Reading an antibody interface with a clostridial UPF0033 domain

The target is a UPF0033 domain-containing protein from Clostridia, possibly one domain of a longer chain. The site spans two helices and the loops leading into them.

Target sequence: MIWELISFGEICPLPLLKAIEKYKKMEKGDVLKIVVDHSCSLKNIQEYFLKLNCSVEIDEVLNGVWEIYIKK

The binder is an antibody Fv, starting from these chains: VH: EVQLVQSGPEVKKPGASIKVSCRASGYTFTKYVMTWVRQAPGQGLEWMGWIIVEYGYANSAQKFQGRVTMTTDTSTSTAYMEVRSLRSDDTAVYYCARADPDDPGSGSLAYWGQGTLVTVSS VL: DIVMTQSPLSLPVTLGQPASISCRSSRGVVTRKGTNALNWFQQRPGQSPRRLIHNASNRSSGVPDRFSGSGSRTDFTLKISRVEAEDVGVYYCMQIYDQPATFGQGTKVEIK

Predicted structure:
Amino acid sequence: MIWELISFGEICPLPLLKAIEKYKKMEKGDVLKIVVDHSCSLKNIQEYFLKLNCSVEIDEVLNGVWEIYIKK
Amino acid sequence: EVQLVQSGPEVKKPGASIKVSCRASGYTFTKYVMTWVRQAPGQGLEWMGWIIVEYGYANSAQKFQGRVTMTTDTSTSTAYMEVRSLRSDDTAVYYCARADPDDPGSGSLAYWGQGTLVTVSS
Amino acid sequence: DIVMTQSPLSLPVTLGQPASISCRSSRGVVTRKGTNALNWFQQRPGQSPRRLIHNASNRSSGVPDRFSGSGSRTDFTLKISRVEAEDVGVYYCMQIYDQPATFGQGTKVEIK
Repeated sequence: MIWELISFGEICPLPLLKAIEKYKKMEKGDVLKIVVDHSCSLKNIQEYFLKLNCSVEIDEVLNGVWEIYIKK
Repeated sequence: EVQLVQSGPEVKKPGASIKVSCRASGYTFTKYVMTWVRQAPGQGLEWMGWIIVEYGYANSAQKFQGRVTMTTDTSTSTAYMEVRSLRSDDTAVYYCARADPDDPGSGSLAYWGQGTLVTVSS
Repeated sequence: DIVMTQSPLSLPVTLGQPASISCRSSRGVVTRKGTNALNWFQQRPGQSPRRLIHNASNRSSGVPDRFSGSGSRTDFTLKISRVEAEDVGVYYCMQIYDQPATFGQGTKVEIK
């Protein structure tokens, strides 16, 4: 299952907090897609989920807009 | 009412560690971010970092990474900030501060502790 | 890091007269939703900082209406319409747009 979080115009650490809340509801093998437009959020999200041993993939889809994929 | 009450002043020698406490009351401790700021004597304010209390995730300014640890004890609603390997230029008043309730998690620093003077001298 | 520059650094003011403090950031501190991530603090002698203004222009709870904030992106102003004796202290701007959060140098307001 693919979960989605759009966090446009939000600053650290709010996008991370929202991502964690969705992650708690996910099943193993689910993917969370996160869209952010702040580099600070990109760093926070990557660091947090790597510590949980999640697969984390990042793609800059527009200038200053990133998609982050977290697999549970 | 929101209150942040910090531990008392301390004098330390270079190379020692200090752990400052910040006891919170008047709100749900785990629902907010706790930020630490310091102020050297006669100087301005310097942001050190924050901890997301609910998840125990801390982030600090790069100049402090490796020396500073931020933790919490949710059973006592207390945040802690430890500085290791103290130097004379770590002499400062250390503050804890919490985000405004209408913008939680943003680090806007609506509520401040009273400050803890840490003096590092040989 | 985003550098915050205040001017003036020292502001002697006659009691009852207006005061104005400028804060300029090295980068835009406005989100794509139009929120300016800029706060103003007052630190009275011997006290902890007190937040006056958040989001550039929103007066915080309990702050007298003689304090107002304005500006956007890189240029911000704090105004005190009529300075009172209790307004003596140091005023700081702070951006929370990016990490590390950073403060201006401070502006010392005193009664001349």

Every structure and every effect on binding described here is a computer prediction, and none has been measured. Numbering is sequential along each chain. Binder residues are marked heavy or light, and all others belong to the target. Each mutant is built on, and compared with, the best design so far, called the incumbent.

At the start, heavy Trp50, Ile52, Tyr55 and Tyr57 of CDR-H2 cover a largely hydrophobic patch that includes the target's Pro13, Leu16, Leu17, Ile20 and Tyr48. The light chain's CDR-L1 and CDR-L3 meet the loops around Gly9 and His38.

What happens when heavy V33Y is combined with light D98S?

Result: The pair is predicted to be very harmful. Heavy Val33 only grazes Pro13, and light Asp98 brushes Ser39 and Cys40, yet the mutant has no reliable binding pose. A tyrosine may be too bulky beside Pro13, but the two swaps cannot be judged separately.

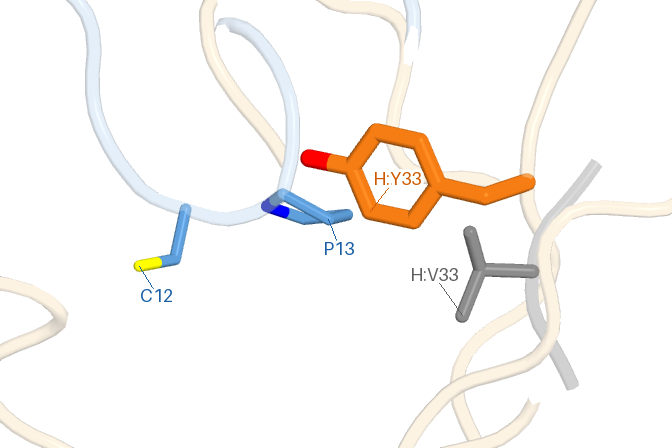
Heavy V33Y near Cys12 and Pro13, with the old side chain gray, the new one orange and target residues blue. Dashes in these pictures mark polar contacts in a single prediction; the description keeps to bonds found in a majority of the models.

How does light R32I fare together with light I96F?

Result: By the model, this mutant is far less likely to bind. In the incumbent, light Arg32 rests on Phe8 and forms a salt bridge with Asp37, while light Ile96 lies against Ile11. Isoleucine cannot keep that charge pair, and phenylalanine needs more room. Either could explain why no convincing pose emerges.

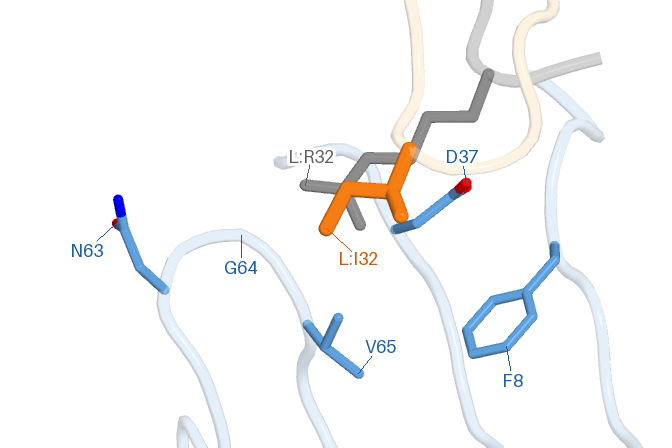
Light R32I with Phe8, Asp37 and Val65.

What does heavy Y57R do?

Result: It is predicted to be strongly deleterious. Heavy Tyr57 lies against Leu16, Glu47 and Tyr48 and hydrogen bonds to Glu47. Arginine could in principle pair with that glutamate, but the model finds no dependable pose. The spot probably needs a flat, nonpolar surface more than a charge.

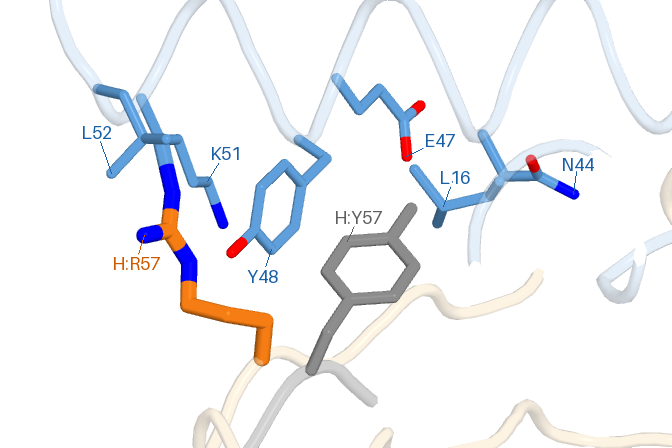
Heavy Y57R among Leu16, Glu47 and Tyr48.

And heavy Y57F, at the same position?

Result: This swap is predicted to be beneficial, and the mutant becomes the incumbent. The ring keeps its packing on Leu16, Glu47 and Tyr48 while giving up the hydrogen bond. Elsewhere, light Arg32 loses contact with Phe8. The ring seems to be what matters, and the hydroxyl may not repay the cost of shedding its water.

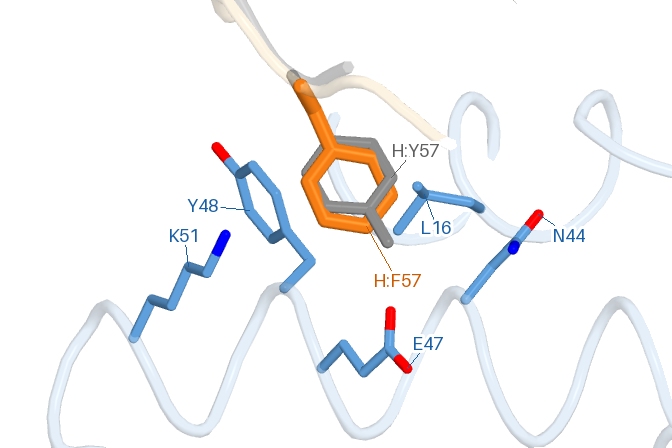
Heavy Y57F among Leu16, Glu47 and Tyr48.

What follows from light Q99I?

Result: The mutant is less likely to bind, by the model. Both side chains sit against Cys40, but the surroundings shift. Heavy Val33 settles on Pro13, and heavy Trp50 trades Asn44 for Cys12 and Cys40. Light Arg32 and Lys33 lose their salt bridges to Asp37 and Glu10, which may outweigh the new packing.

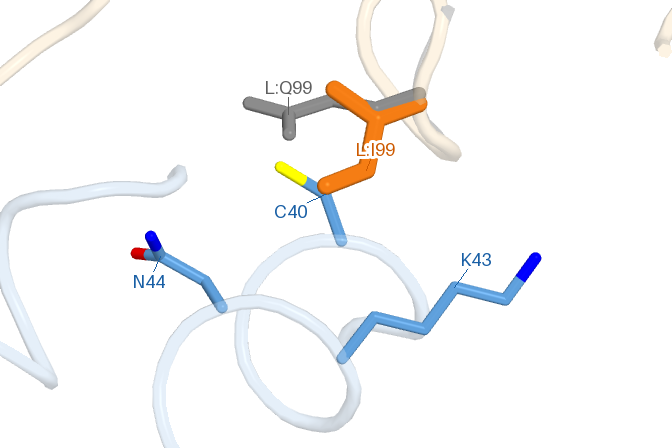
Light Q99I near Cys40, Lys43 and Asn44, with the old binder laid onto the new pose.

What is the effect of heavy P101I, in CDR-H3?

Result: The swap is predicted to be harmless but brings no gain, so the incumbent stays. Heavy Pro101 touches Leu17, whereas the isoleucine makes no lasting contact with the target. That contact appears dispensable.

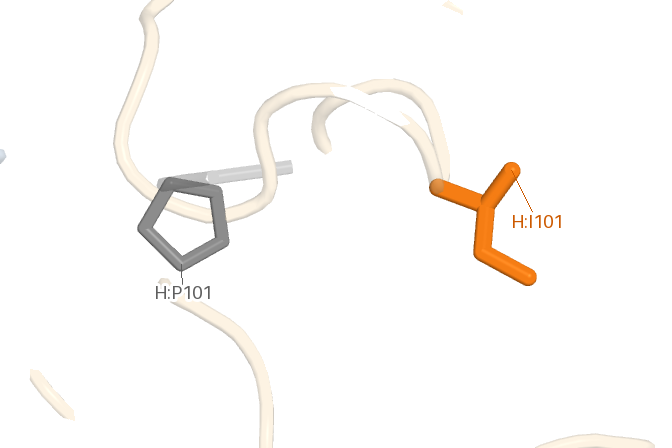
Heavy P101I, with the old binder laid onto the new pose and no target residue near enough to draw.

How does the design respond to light T31K?

Result: The model makes binding much less likely. Light Thr31 fits against Gly9, and with lysine there the complex has no trustworthy pose. Glycine lets a neighbor come close to the target's backbone, a fit that probably suits a compact side chain better than a long, charged one.

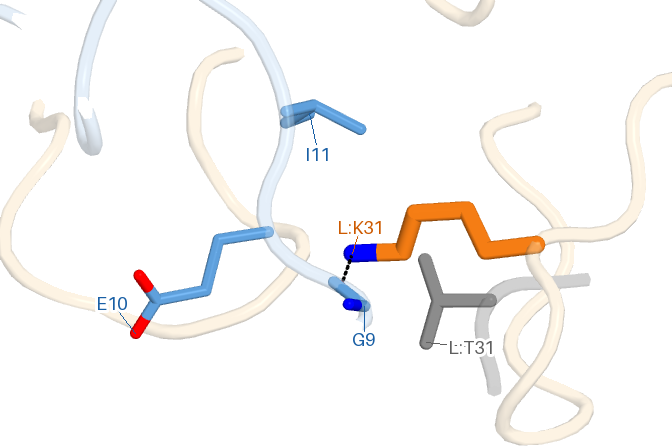
Light T31K beside Gly9, Glu10 and Ile11.

What about light Y97S?

Result: A strongly harmful effect is predicted. Light Tyr97 leans on His38, but serine scarcely reaches it. Heavy Ile52 gains a contact with Leu16, evidently without making up the loss. Serine may simply be too short to engage the histidine.

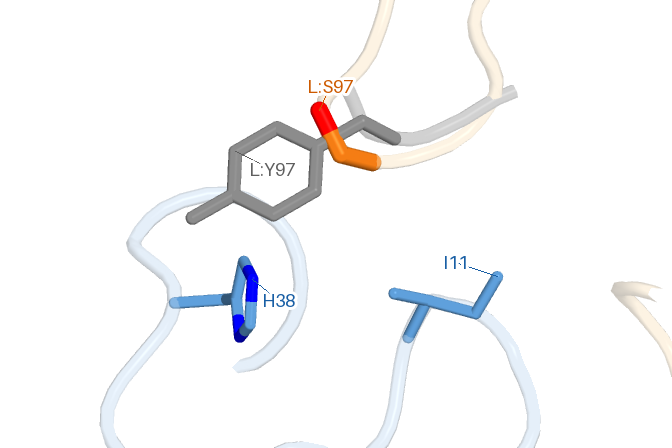
Light Y97S with Ile11 and His38.

Next door, what does light D98F do?

Result: It is predicted to be highly deleterious. Light Asp98 only skims Cys40, and the phenylalanine finds no stable partner. Heavy Ile52 again picks up Leu16, but light Lys33 loses its salt bridge to Glu10. The aspartate may help shape CDR-L3, though the contacts do not fully explain so large a drop.

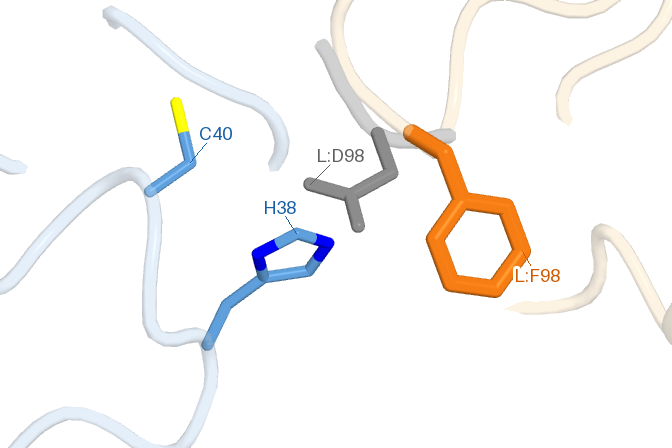
Light D98F near His38 and Cys40.

What comes of pairing heavy S106Y with light Q99E?

Result: Together they are predicted to be helpful, and both pass into the new incumbent. Heavy Ser106 has no settled contact, whereas the tyrosine spreads over Pro13, Leu14 and Leu17, although heavy Ile52 lets go of Pro13. Light Glu99 sits on Cys40 as the glutamine does. Covering more hydrophobic surface is a plausible reason for the gain, but neither swap is tested alone.

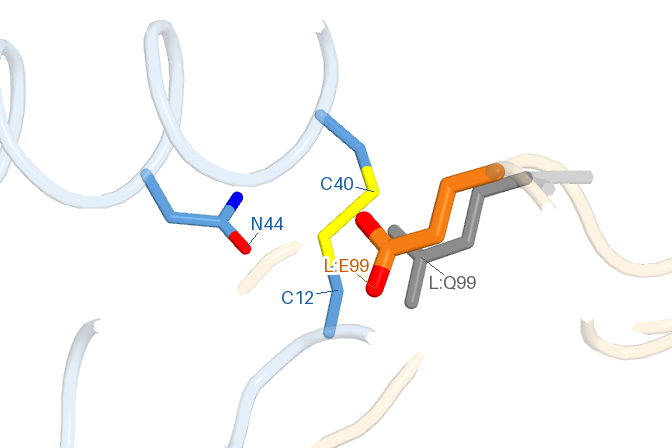
Light Q99E with Cys12, Cys40 and Asn44.

What difference does light I96V make?

Result: The change is predicted to be neutral and is not kept. Light Ile96 rests on Ile11, which the shorter valine hardly meets. Light Thr31 also loses a hydrogen bond to the Gly9 backbone, and light Lys33 its packing on Gly9. These contacts seem to have some slack.

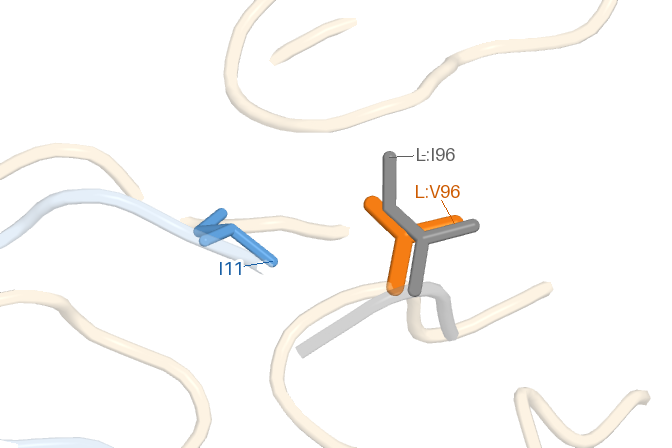
Light I96V beside Ile11.

How does light Y97N compare with the incumbent?

Result: This mutant is more likely to bind, by the model, and takes over as incumbent. Where the tyrosine only packs against His38, light Asn97 makes both a backbone and a side-chain hydrogen bond with it. Heavy Ile52 gains Pro13 and Leu16, while light Thr31 loses its bond to the Gly9 backbone. An amide of this length seems well placed to pair with the histidine.

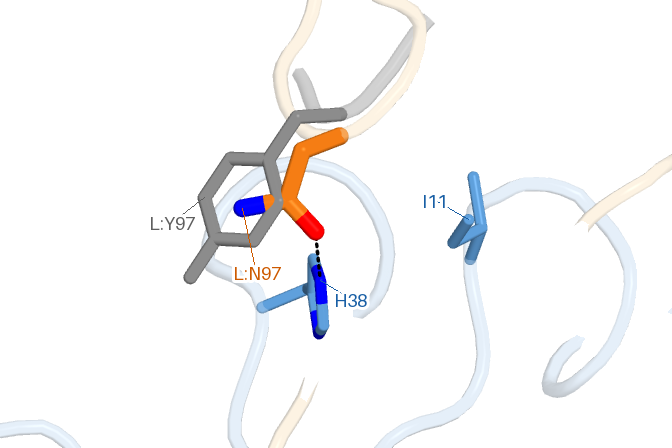
Light Y97N with Ile11 and His38.

What does the model make of light K33N?

Result: It predicts the swap to be harmful. Light Lys33 runs along Gly9 and forms a salt bridge with Glu10, whereas asparagine just brushes Phe8 and Gly9. The lost reach and positive charge are the likely causes.

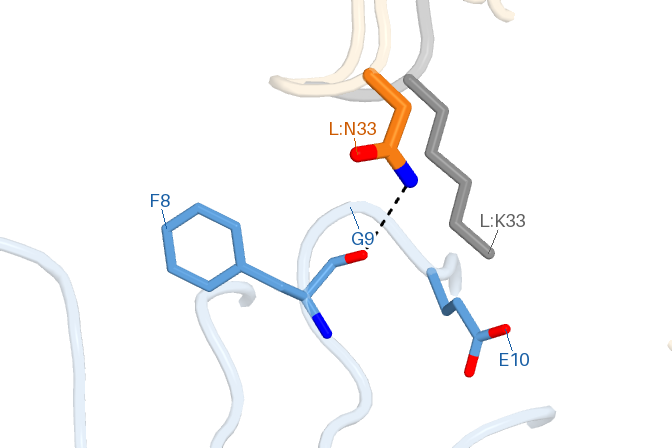
Light K33N with Phe8, Gly9 and Glu10.

What happens with light D98L and light E99D together?

Result: The combination is predicted to be deleterious. Light position 98 exchanges a faint contact with Ser39 for an equally faint one with His38, and light Asp99 stays on Cys40. Heavy Ile52 slips off Leu16. These small changes do not reveal which swap is responsible.

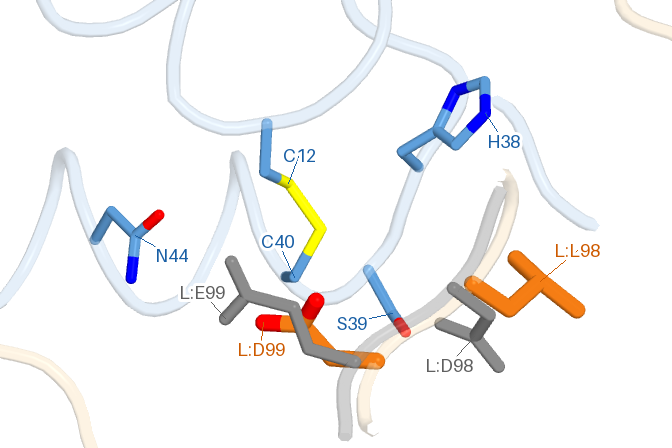
Light D98L and E99D near His38, Ser39 and Cys40.

How does light T31K behave on the present incumbent?

Result: Once more it is predicted to be very harmful. Light Thr31 now nestles against Gly9 and Ile11. Lysine keeps Gly9, leaves Ile11 and extends to hydrogen bond with His38, while light Asn97 loses its side-chain bond to that residue. The lysine seems to compete with its neighbor, but its earlier result beside light Tyr97 suggests a more general misfit.

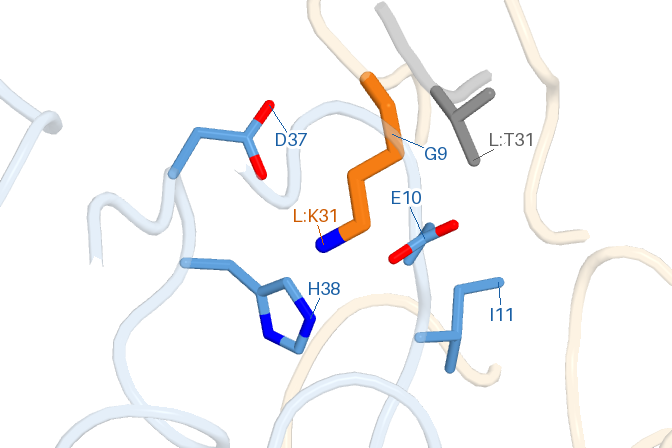
Light T31K with Gly9, Ile11 and His38.

What is the outcome of heavy I52V with light N97D?

Result: By the model, binding becomes less likely. Heavy Val52 keeps Pro13 and Leu17 but no longer reaches Leu16. Light Asp97 retains both hydrogen bonds to His38 and adds a negative charge. Either the thinner packing or the charge could be responsible.

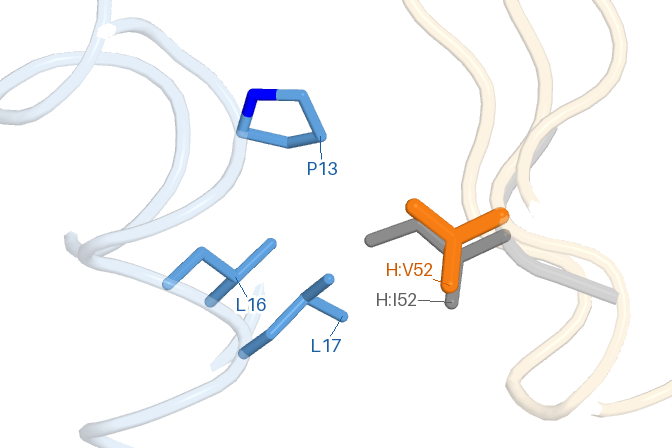
Heavy I52V with Pro13, Leu16 and Leu17.

And light N97T?

Result: The prediction is a deleterious swap. Both hydrogen bonds to His38 disappear, and threonine makes only glancing contact. As with serine, polarity seems insufficient without the reach and geometry to meet the histidine.

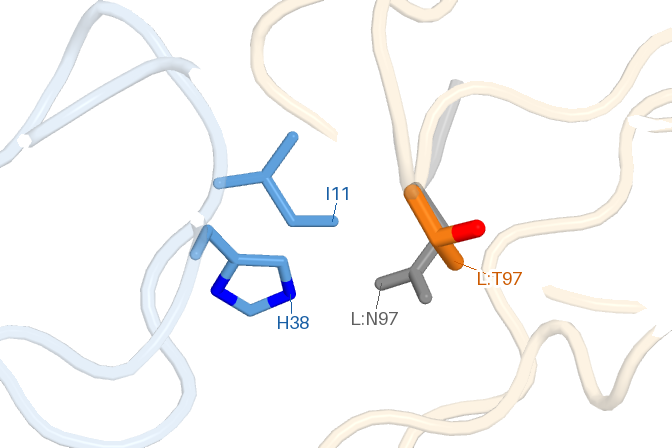
Light N97T with Ile11 and His38.

The best design overall carries heavy Y57F and S106Y with light Y97N and Q99E. By the model, it is far more likely to bind than the starting design, and its interface is predicted with confidence.

Final sequences: VH: EVQLVQSGPEVKKPGASIKVSCRASGYTFTKYVMTWVRQAPGQGLEWMGWIIVEYGFANSAQKFQGRVTMTTDTSTSTAYMEVRSLRSDDTAVYYCARADPDDPGYGSLAYWGQGTLVTVSS VL: DIVMTQSPLSLPVTLGQPASISCRSSRGVVTRKGTNALNWFQQRPGQSPRRLIHNASNRSSGVPDRFSGSGSRTDFTLKISRVEAEDVGVYYCMQINDEPATFGQGTKVEIK

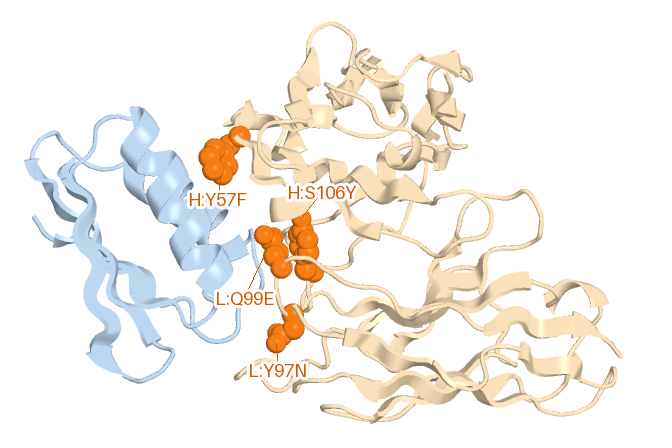
The whole final complex, with the target pale blue, the binder pale orange and side chains that differ from the start as orange spheres.

Against this target, the predictions favor hydrophobic cover on the helices and well-placed polar partners on the loops. Heavy 57 does best with phenylalanine over Leu16 and Tyr48, and heavy Ile52 spans Pro13, Leu16 and Leu17. Heavy Tyr106 adds a ring on Pro13, though its benefit cannot be separated from that of light Glu99 on Cys40. Heavy Trp50, Glu54 and Tyr55 also hold the helical face, the last two through Lys24, but are never varied.

On the loops, the model prefers compact threonine at light 31 against Gly9, lysine at light 33 for Glu10, and asparagine at light 97 for His38. It gives no reason to replace light Arg32, which pairs with Asp37, or light Asp98. Heavy 101 accepts isoleucine and light 96 accepts valine. The swaps it counts against are arginine at heavy 57 and, in the light chain, lysine at 31, asparagine at 33, serine or threonine at 97, phenylalanine at 98 and isoleucine at 99.